Side-chain changes in a minibinder against a T9SS type A sorting domain

The binder covered a mostly β-strand surface of a Bacteroidota T9SS type A sorting domain-containing protein. This surface combined hydrophobic side chains, on the strands and an adjoining loop, with glutamines and positively charged residues. The 76-residue minibinder lay against it with four strands of its own. All structures and binding effects described here were computed, and none was measured.

Target sequence: MKRLLLIVFIALFSTVSEAQTRPLPLTGAQSSIVRFYPNPATSVINFDFQKDYEKGYSIQIFNAILGRKMYEQANMPERMNVNLSEFSRGIYIYQLRDKSGRMVESGKFQVAK

Starting binder sequence: MVEEILERMKEAVRNGEKSWRYSYGGYTFIFFRNEGTIFLIFKTDDEFFYQPFDEEYLEEMLEKFIEFVKEYFRNQ

Here is the predicted structure of the unmutated complex.
Amino acid sequence: MKRLLLIVFIALFSTVSEAQTRPLPLTGAQSSIVRFYPNPATSVINFDFQKDYEKGYSIQIFNAILGRKMYEQANMPERMNVNLSEFSRGIYIYQLRDKSGRMVESGKFQVAK
Amino acid sequence: MVEEILERMKEAVRNGEKSWRYSYGGYTFIFFRNEGTIFLIFKTDDEFFYQPFDEEYLEEMLEKFIEFVKEYFRNQ
């Protein structure tokens, strides 16, 4: 009960103070540029653009705990998947950049093996 | 103890360290840099909070992250 209320409170606070930016995974999902699934993932994770796709997007994926880049793809297709055979169990963050190199989205997913 | 950890984290990120990690109890504090972006991370047993931002916003976003963590512990 107490932790659930805290999570809801923090998410609401972050949403208001960040003006709908995408720093927290709980609040940015509904305005995300890509949809990613499954989450948790085991062998593959998919990234599909939901709208406003254009050439020049790139993605990088990091092991969140180690801060280690695990995957990088320039010139993303509108739909892609990433093989997770080299990914250990854990928390991962992806970062999207547009064609100008500006960070436009990040999100969190889990690998459950 | 949390205050000391947060001060060490602030010093490390301001000193230009590429990454930093410290665990205390069930809590983990992390930052890392990638291509002009900094990720600040606070992990608990149940929750994972993170904040990416461009390096040019370091001071503003670092202070927001610090205050967020302090508020979390005030509500425990």
């Amino acid at each position: 009960m107490k932790r659930l209320l805290l999570i809801v409170f923090i998410a609401l606070f972050s949403t208001v103070s960040e003006a709908q930016t995408r720093p927290l995974p709980l609040t940015g999902a509904q305005s995300s540029i890509v949809r990613f699934y499954p989450n948790p993932a085991t062998s593959v994770i998919n990234f599909d653009f939901q709208k406003d796709y254009e050439k020049g997007y790139s993605i990088q994926i990091f092991n969140a705990i180690l801060g280690r880049k695990m995957y990088e793809q320039a010139n993303m297709p509108e739909r892609m998947n990433v093989n997770l055979s080299e990914f250990s169990r854990g928390i991962y963050i992806y970062q999207l950049r547009d064609k100008s190199g500006r960070m436009v989205e990040s999100g969190k997913f889990q690998v459950a093996k | 103890m949390v205050e000391e950890i947060l001060e060490r984290m602030k010093e490390a990120v301001r000193n230009g360290e590429k990454s930093w990690r410290y665990s205390y109890g069930g809590y983990t504090f992390i930052f890392f840099r990638n291509e002009g972006t900094i990720f600040l991370i606070f992990k608990t047993d149940d929750e994972f909070f993170y904040q990416p931002f461009d390096e040019e916003y370091l001071e503003e976003m670092l202070e927001k992250f610090i205050e967020f963590v302090k508020e979390y512990f005030r509500n425990q």

Each trial was built on and compared with the baseline, the best design up to that point. Target residues are labelled as such, and all others belong to the binder.

1. R21F+K43R replaced two basic residues. R21 had packed against target I65 and hydrogen-bonded to its backbone, while K43 had rested on target I65 and I91. The pair was predicted to weaken binding greatly and was dropped. F21 still met target I65, R43 only grazed its partners, and I41 left target A64. A phenyl ring cannot donate the hydrogen bond that arginine supplied, which may have contributed alongside the looser packing.

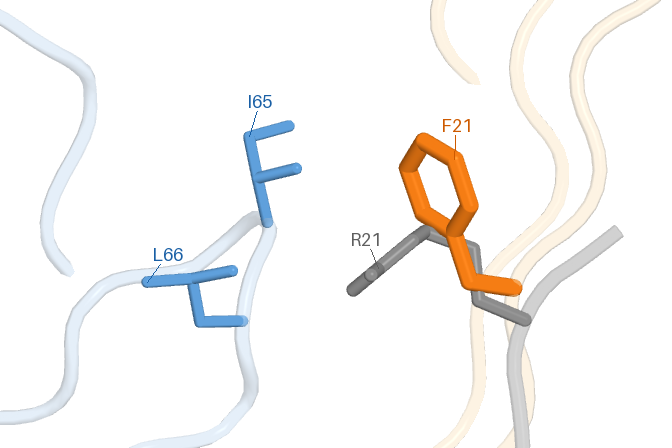
R21F beside target I65 and L66, with the old side chain in gray, the new one in orange and target residues in blue. These views use one predicted model apiece and draw its polar contacts as dashes; a bond that most other predictions lack is treated as absent in the text.

2. N34Y enlarged a strand 2 residue that had hydrogen-bonded to target Q60 and packed against target F62. It was predicted to impair binding severely, so the baseline stood. Y34 kept the packing but bonded to target K69 instead. The binder shifted, and although D46 gained a salt bridge to target K2, E35 lost its links to target Q60 and K69. The ring was probably too large for this polar cluster.

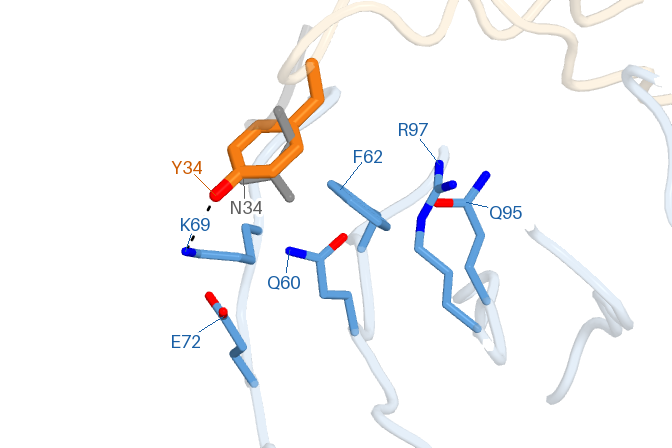
N34Y among target Q60, F62, K69, E72, Q95 and R97.

3. I30V+Q51M changed I30, which lay against target I65, and Q51, which lay against target P23. The combination was predicted to strengthen binding and became the baseline. In a shifted pose, V30 still reached target I65, K43 no longer did, and M51 had no lasting partner. These contacts did not explain the gain, and neither change could be credited alone.

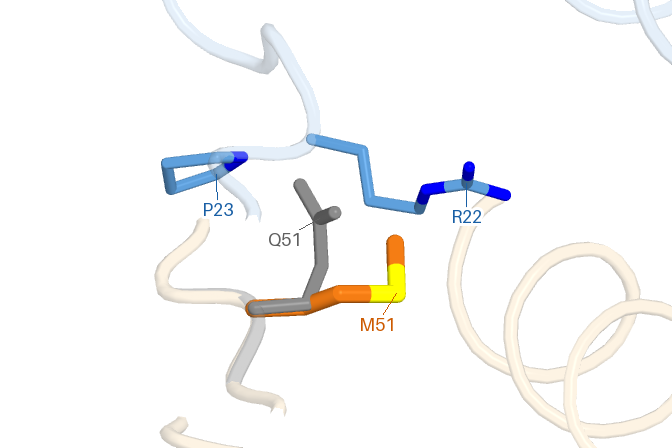
Q51M near target R22 and P23, with the old binder laid onto the new pose.

4. K64R exchanged one positive side chain for another in helix 2, where lysine had made no stable contact with the target. It was predicted to leave binding essentially unchanged and was not kept. The pose moved, but arginine found no partner either, consistent with a position outside the interface.

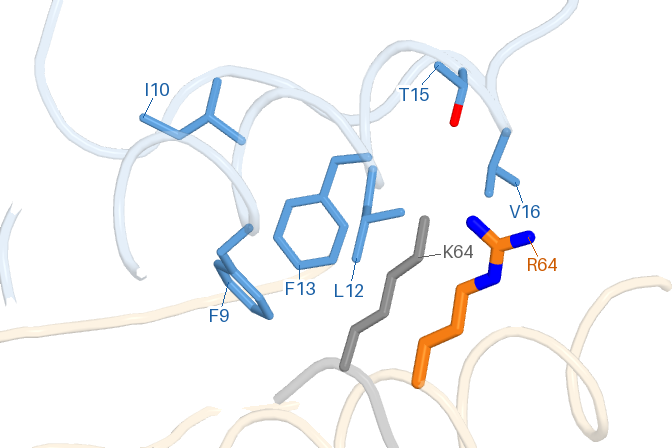
K64R shown with target F9, I10, L12, F13, T15 and V16.

5. V30E+F39T altered the middle strands, where V30 had touched target I65 and F39 had covered target I93 and Q95. Together they were predicted to weaken binding sharply and were discarded. The binder could no longer be placed reliably on the target. A charge beside a hydrophobic loop and the loss of a broad aromatic surface were both plausible causes.

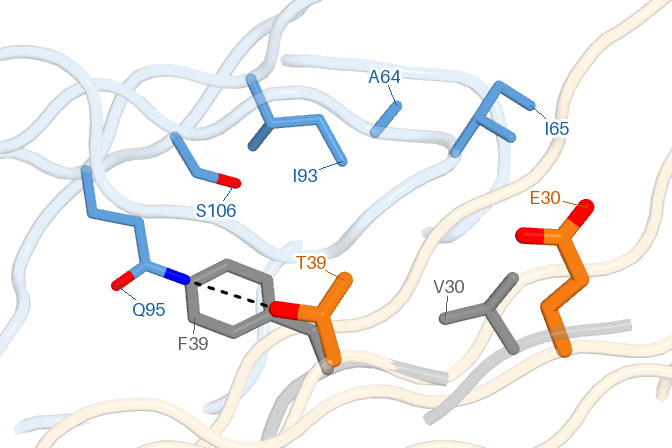
V30E+F39T with target A64, I65, I93, Q95 and S106.

6. F32Y+F53T replaced two phenylalanines: F32 had packed against target F62 and G67, whereas F53 had no persistent target contact. This trial was predicted to impair binding greatly, and both phenylalanines stayed. No dependable pose emerged. The added hydroxyl may have lacked room or a partner near target G67, or removing the ring at 53 may have disturbed the binder's own fold.

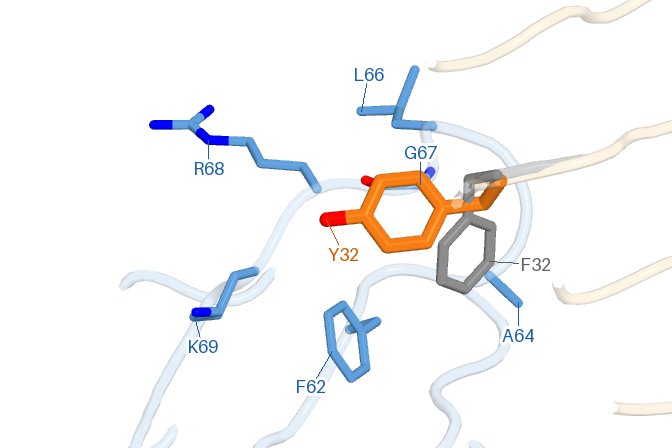
F32Y with target F62, A64, L66, G67, R68 and K69.

7. Y50D+D54L changed strand 4, where Y50 had rested on target I93 and D54 had no regular partner. The changes were predicted to weaken binding by a large margin and were set aside. The modelled complex was too uncertain to assign contacts. Aspartate would be a poor substitute for a ring lying on isoleucine, although an effect of D54L could not be excluded.

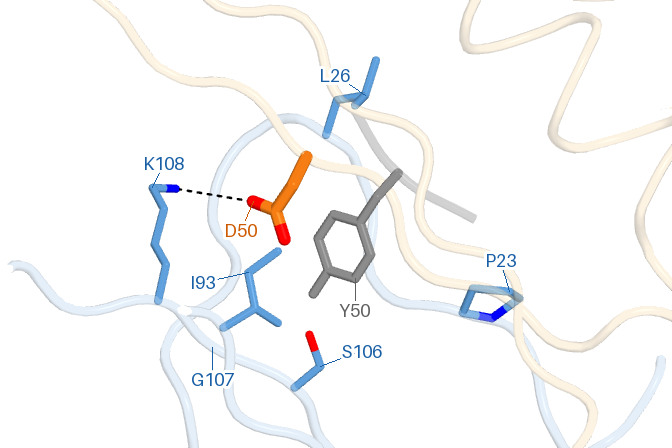
Y50D with target P23, L26, I93, S106, G107 and K108.

8. P52V replaced a strand 4 proline that had touched target M103. This single change was predicted to improve binding and was carried forward. V52 packed against target M103 and S106, and as the pose adjusted, F39 reached target F62 and I41 reached target I93. Valine favors β-strands and restores the backbone NH that proline lacks, so a more regular strand may have seated the sheet better.

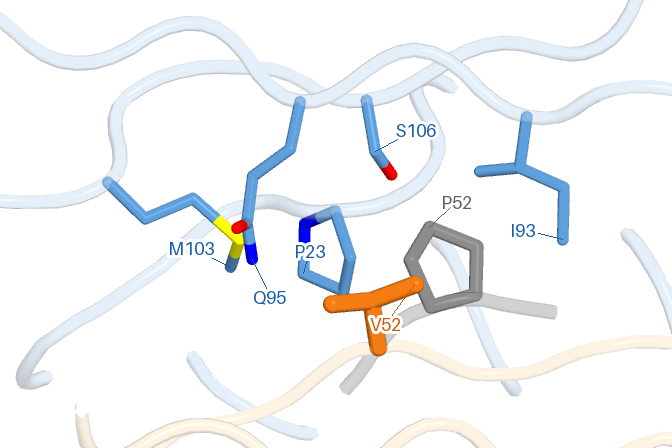
P52V with target P23, I93, Q95, M103 and S106.

9. F48A+F49Y changed neighbors on strand 4. F48 had spread across target A64, I91, I93 and K108, while F49 had no sustained contact. The pair was predicted to strengthen binding and joined the baseline. A48 packed against target I91 and made a backbone hydrogen bond to target K108, with which E47 now formed a salt bridge. Y49 remained unengaged, and I41 left target A64. Removing the ring at 48 may have let these polar links form, though Y49 could also have contributed.

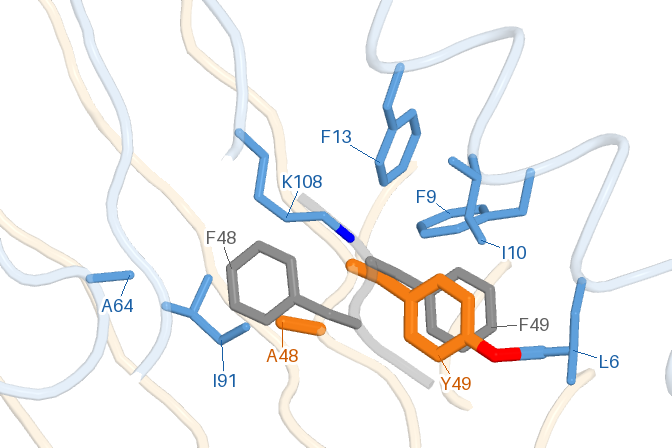
F48A+F49Y with target residues including A64, I91 and K108.

10. R21M+I41P changed R21, which had bonded to the backbone of target I65 and packed against target I65 and L66, and I41, which had touched target I93. The variant was predicted to impair binding severely and was rejected. Its position on the target was unresolved. Methionine could not replace arginine's hydrogen bond, and proline probably disrupted strand 3; either might have sufficed.

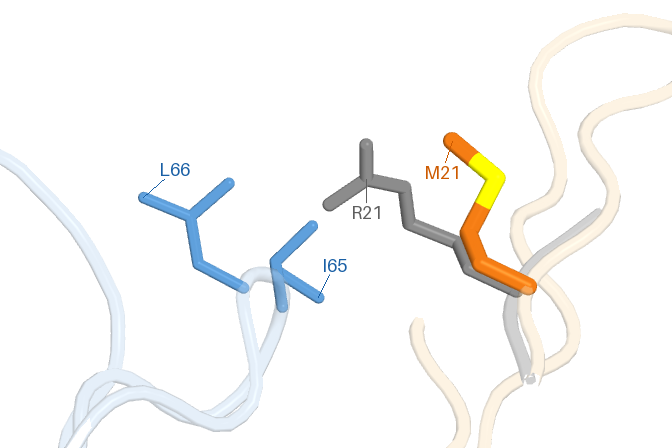
R21M beside target I65 and L66.

11. A48F+Y50F restored one ring and removed the hydroxyl from another. A48 had contacted target I91 and K108, and Y50 had lain across target I93, G107 and K108. These changes were predicted to weaken binding, leaving the baseline in place. F48 recovered its earlier packing and F50 additionally reached target S106. However, the binder shifted, N34 and E35 lost bonds to target R97, and T37 left target M103. The added local packing apparently came at the expense of contacts elsewhere.

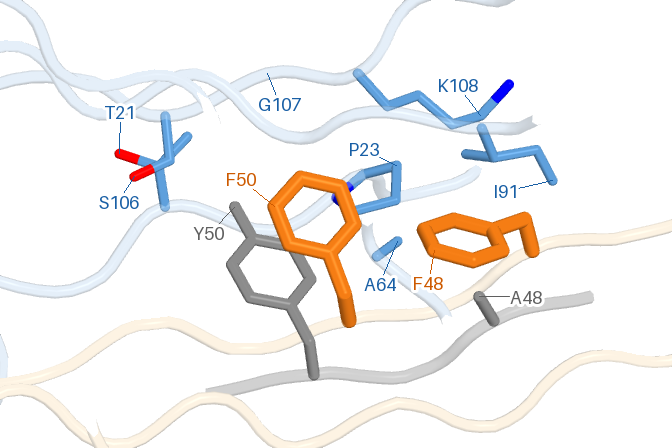
A48F+Y50F with target residues including A64, I91, S106, G107 and K108.

12. N34Q+Y57L lengthened an amide and replaced a loop tyrosine. By then N34 hydrogen-bonded to target Q60 and Q95, packed against target F62 and made a backbone hydrogen bond to target R97; Y57 leaned on target R22. The pair was predicted to impair binding and was not adopted. In the altered pose, Q34 retained only its packing and L57 merely brushed target Q20. The extra methylene probably misplaced the amide, but the loss of Y57 may also have mattered.

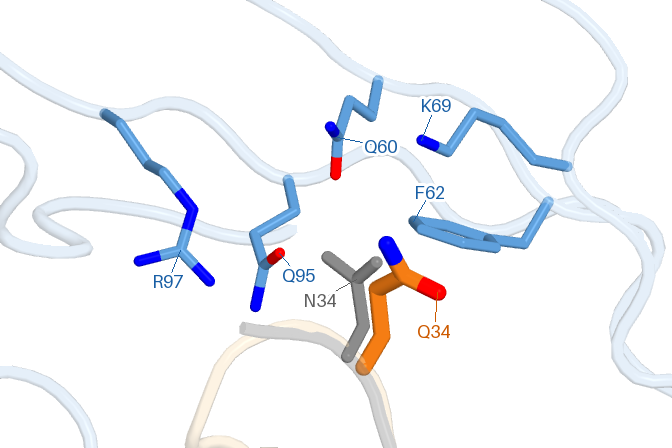
N34Q among target Q60, F62, K69, Q95 and R97.

13. N34Y+Y50S changed the asparagine engaged with target Q60, F62, Q95 and R97, together with the tyrosine covering target I93, G107 and K108. This was predicted to weaken binding greatly, and neither change was retained. No trustworthy arrangement of the complex was found. N34Y had already been costly alone, so the share due to losing the ring at 50 remained unknown.

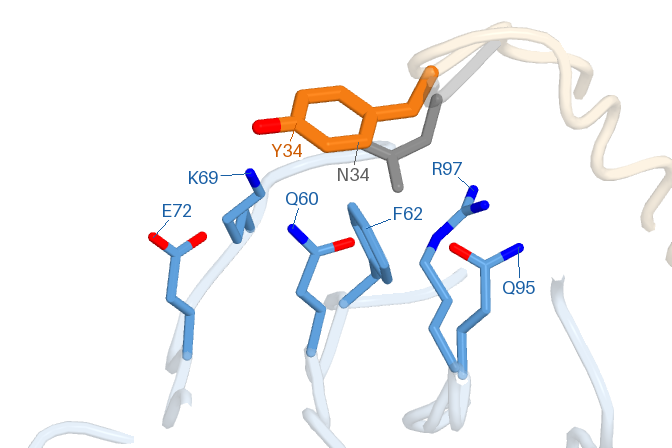
N34Y with target Q60, F62, K69, E72, Q95 and R97.

14. V30I+Y49F returned two positions to their starting residues; V30 had touched target I65, and Y49 had no consistent partner. The reversal was predicted to impair binding, so the baseline held. I30 still met target I65 and F49 stayed unengaged, but the salt bridge between E47 and target K108 disappeared. That loss suggested an indirect effect, which could not be assigned to either change.

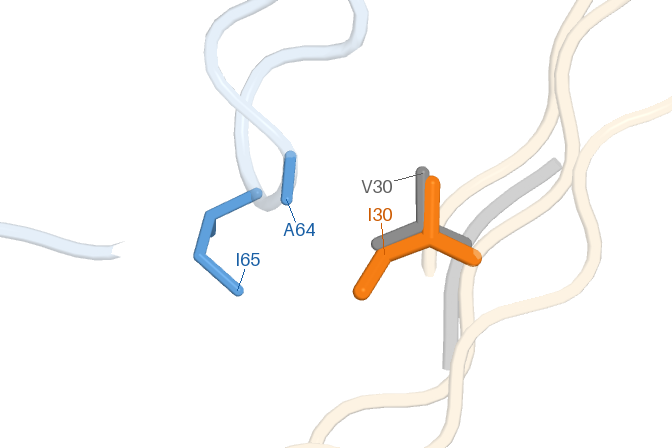
V30I beside target A64 and I65.

15. A48W put an indole where alanine had packed against target I91 and made a backbone hydrogen bond to target K108. It was predicted to weaken binding, and alanine stayed. W48 kept those contacts and added packing against target A64, I93 and K108, while Y50 gained a hydrogen bond to target S106. However, N34 lost its backbone bond to target R97, and K43 left target I65. As with phenylalanine, bulk here seemed to cost more elsewhere than it gained locally.

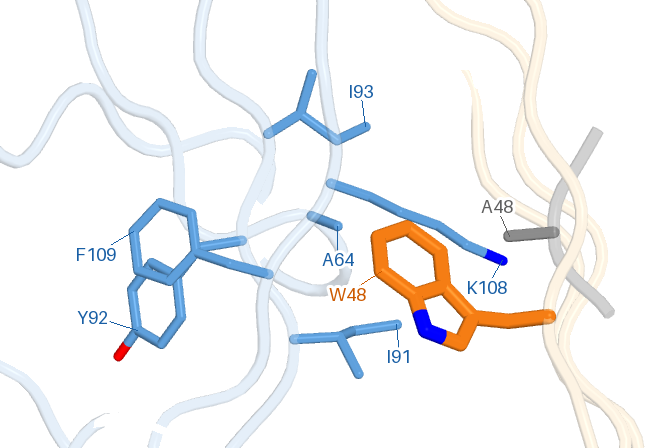
A48W with target A64, I91, Y92, I93, K108 and F109.

16. N34D+M61K introduced opposite charges. N34 had contacted target Q60, F62, Q95 and R97, whereas M61 in helix 2 had no lasting target contact. The combination was predicted to impair binding and was dropped. D34 stayed against target F62 and formed a salt bridge with target K69, but lost asparagine's hydrogen bonds. The pose shifted, E35 lost links to target Q60 and R97, and T37 left target M103. K61 found no partner. Aspartate's side chain cannot donate hydrogen bonds, a likely cause, although it was not tested alone.

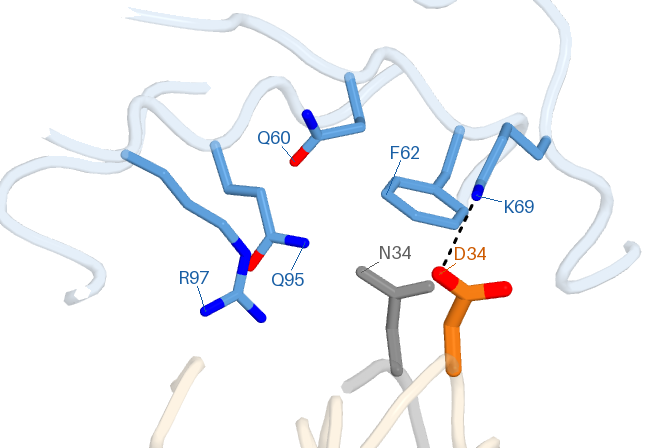
N34D among target Q60, F62, K69, Q95 and R97.

17. V30I+V52P replaced the valine touching target I65 and the valine touching target M103 and S106. The pair was predicted to weaken binding greatly, and both valines were kept. I30 maintained its contact, but P52 reached only target M103. In the shifted pose F39 left target F62, although Y50 gained hydrogen bonds to the backbones of target L26 and S106. Proline probably undid the gain of trial 8, with a possible further cost from V30I.

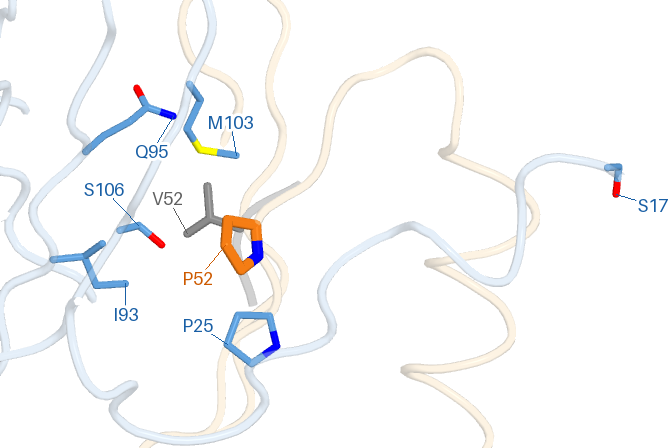
V52P with target S17, P25, I93, Q95, M103 and S106.

The best design overall came from trial 9 and carried I30V+F48A+F49Y+Q51M+P52V. Together these changes were predicted to strengthen binding greatly over the start, and the interface was modelled with confidence.

Final binder sequence: MVEEILERMKEAVRNGEKSWRYSYGGYTFVFFRNEGTIFLIFKTDDEAYYMVFDEEYLEEMLEKFIEFVKEYFRNQ

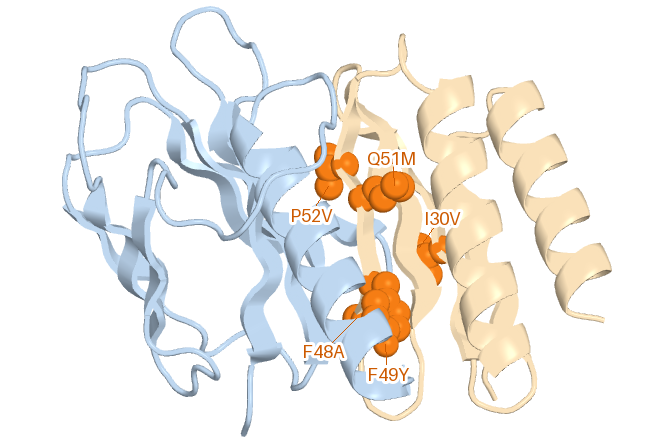
The final complex, with the target in pale blue, the binder in pale orange and side chains that differ from the start as orange spheres.

The predictions favored a hydrophobic sheet face: aromatic rings at 32, 39 and 50 over the region of target F62 and I93, with aliphatic V30 and I41 against target I65 and I93. They also favored arginine at 21, which bonded to the backbone of target I65. Because these positions were changed only in pairs, their individual importance remained an inference. At 34 the preference was for asparagine, whose short amide bonded to target Q60 and Q95; longer, aromatic and acidic replacements all lost those bonds. The acidic loop residues E35 and E47 complemented target K69, R97 and K108.

On strand 4, the predictions favored a small residue at 48 beside target I91 and a strand-forming valine at 52 against target M103 and S106. They argued against proline in the contacting strands, charged or small polar substitutes in the hydrophobic patch, and bulk at 48 that added local packing while displacing polar contacts elsewhere.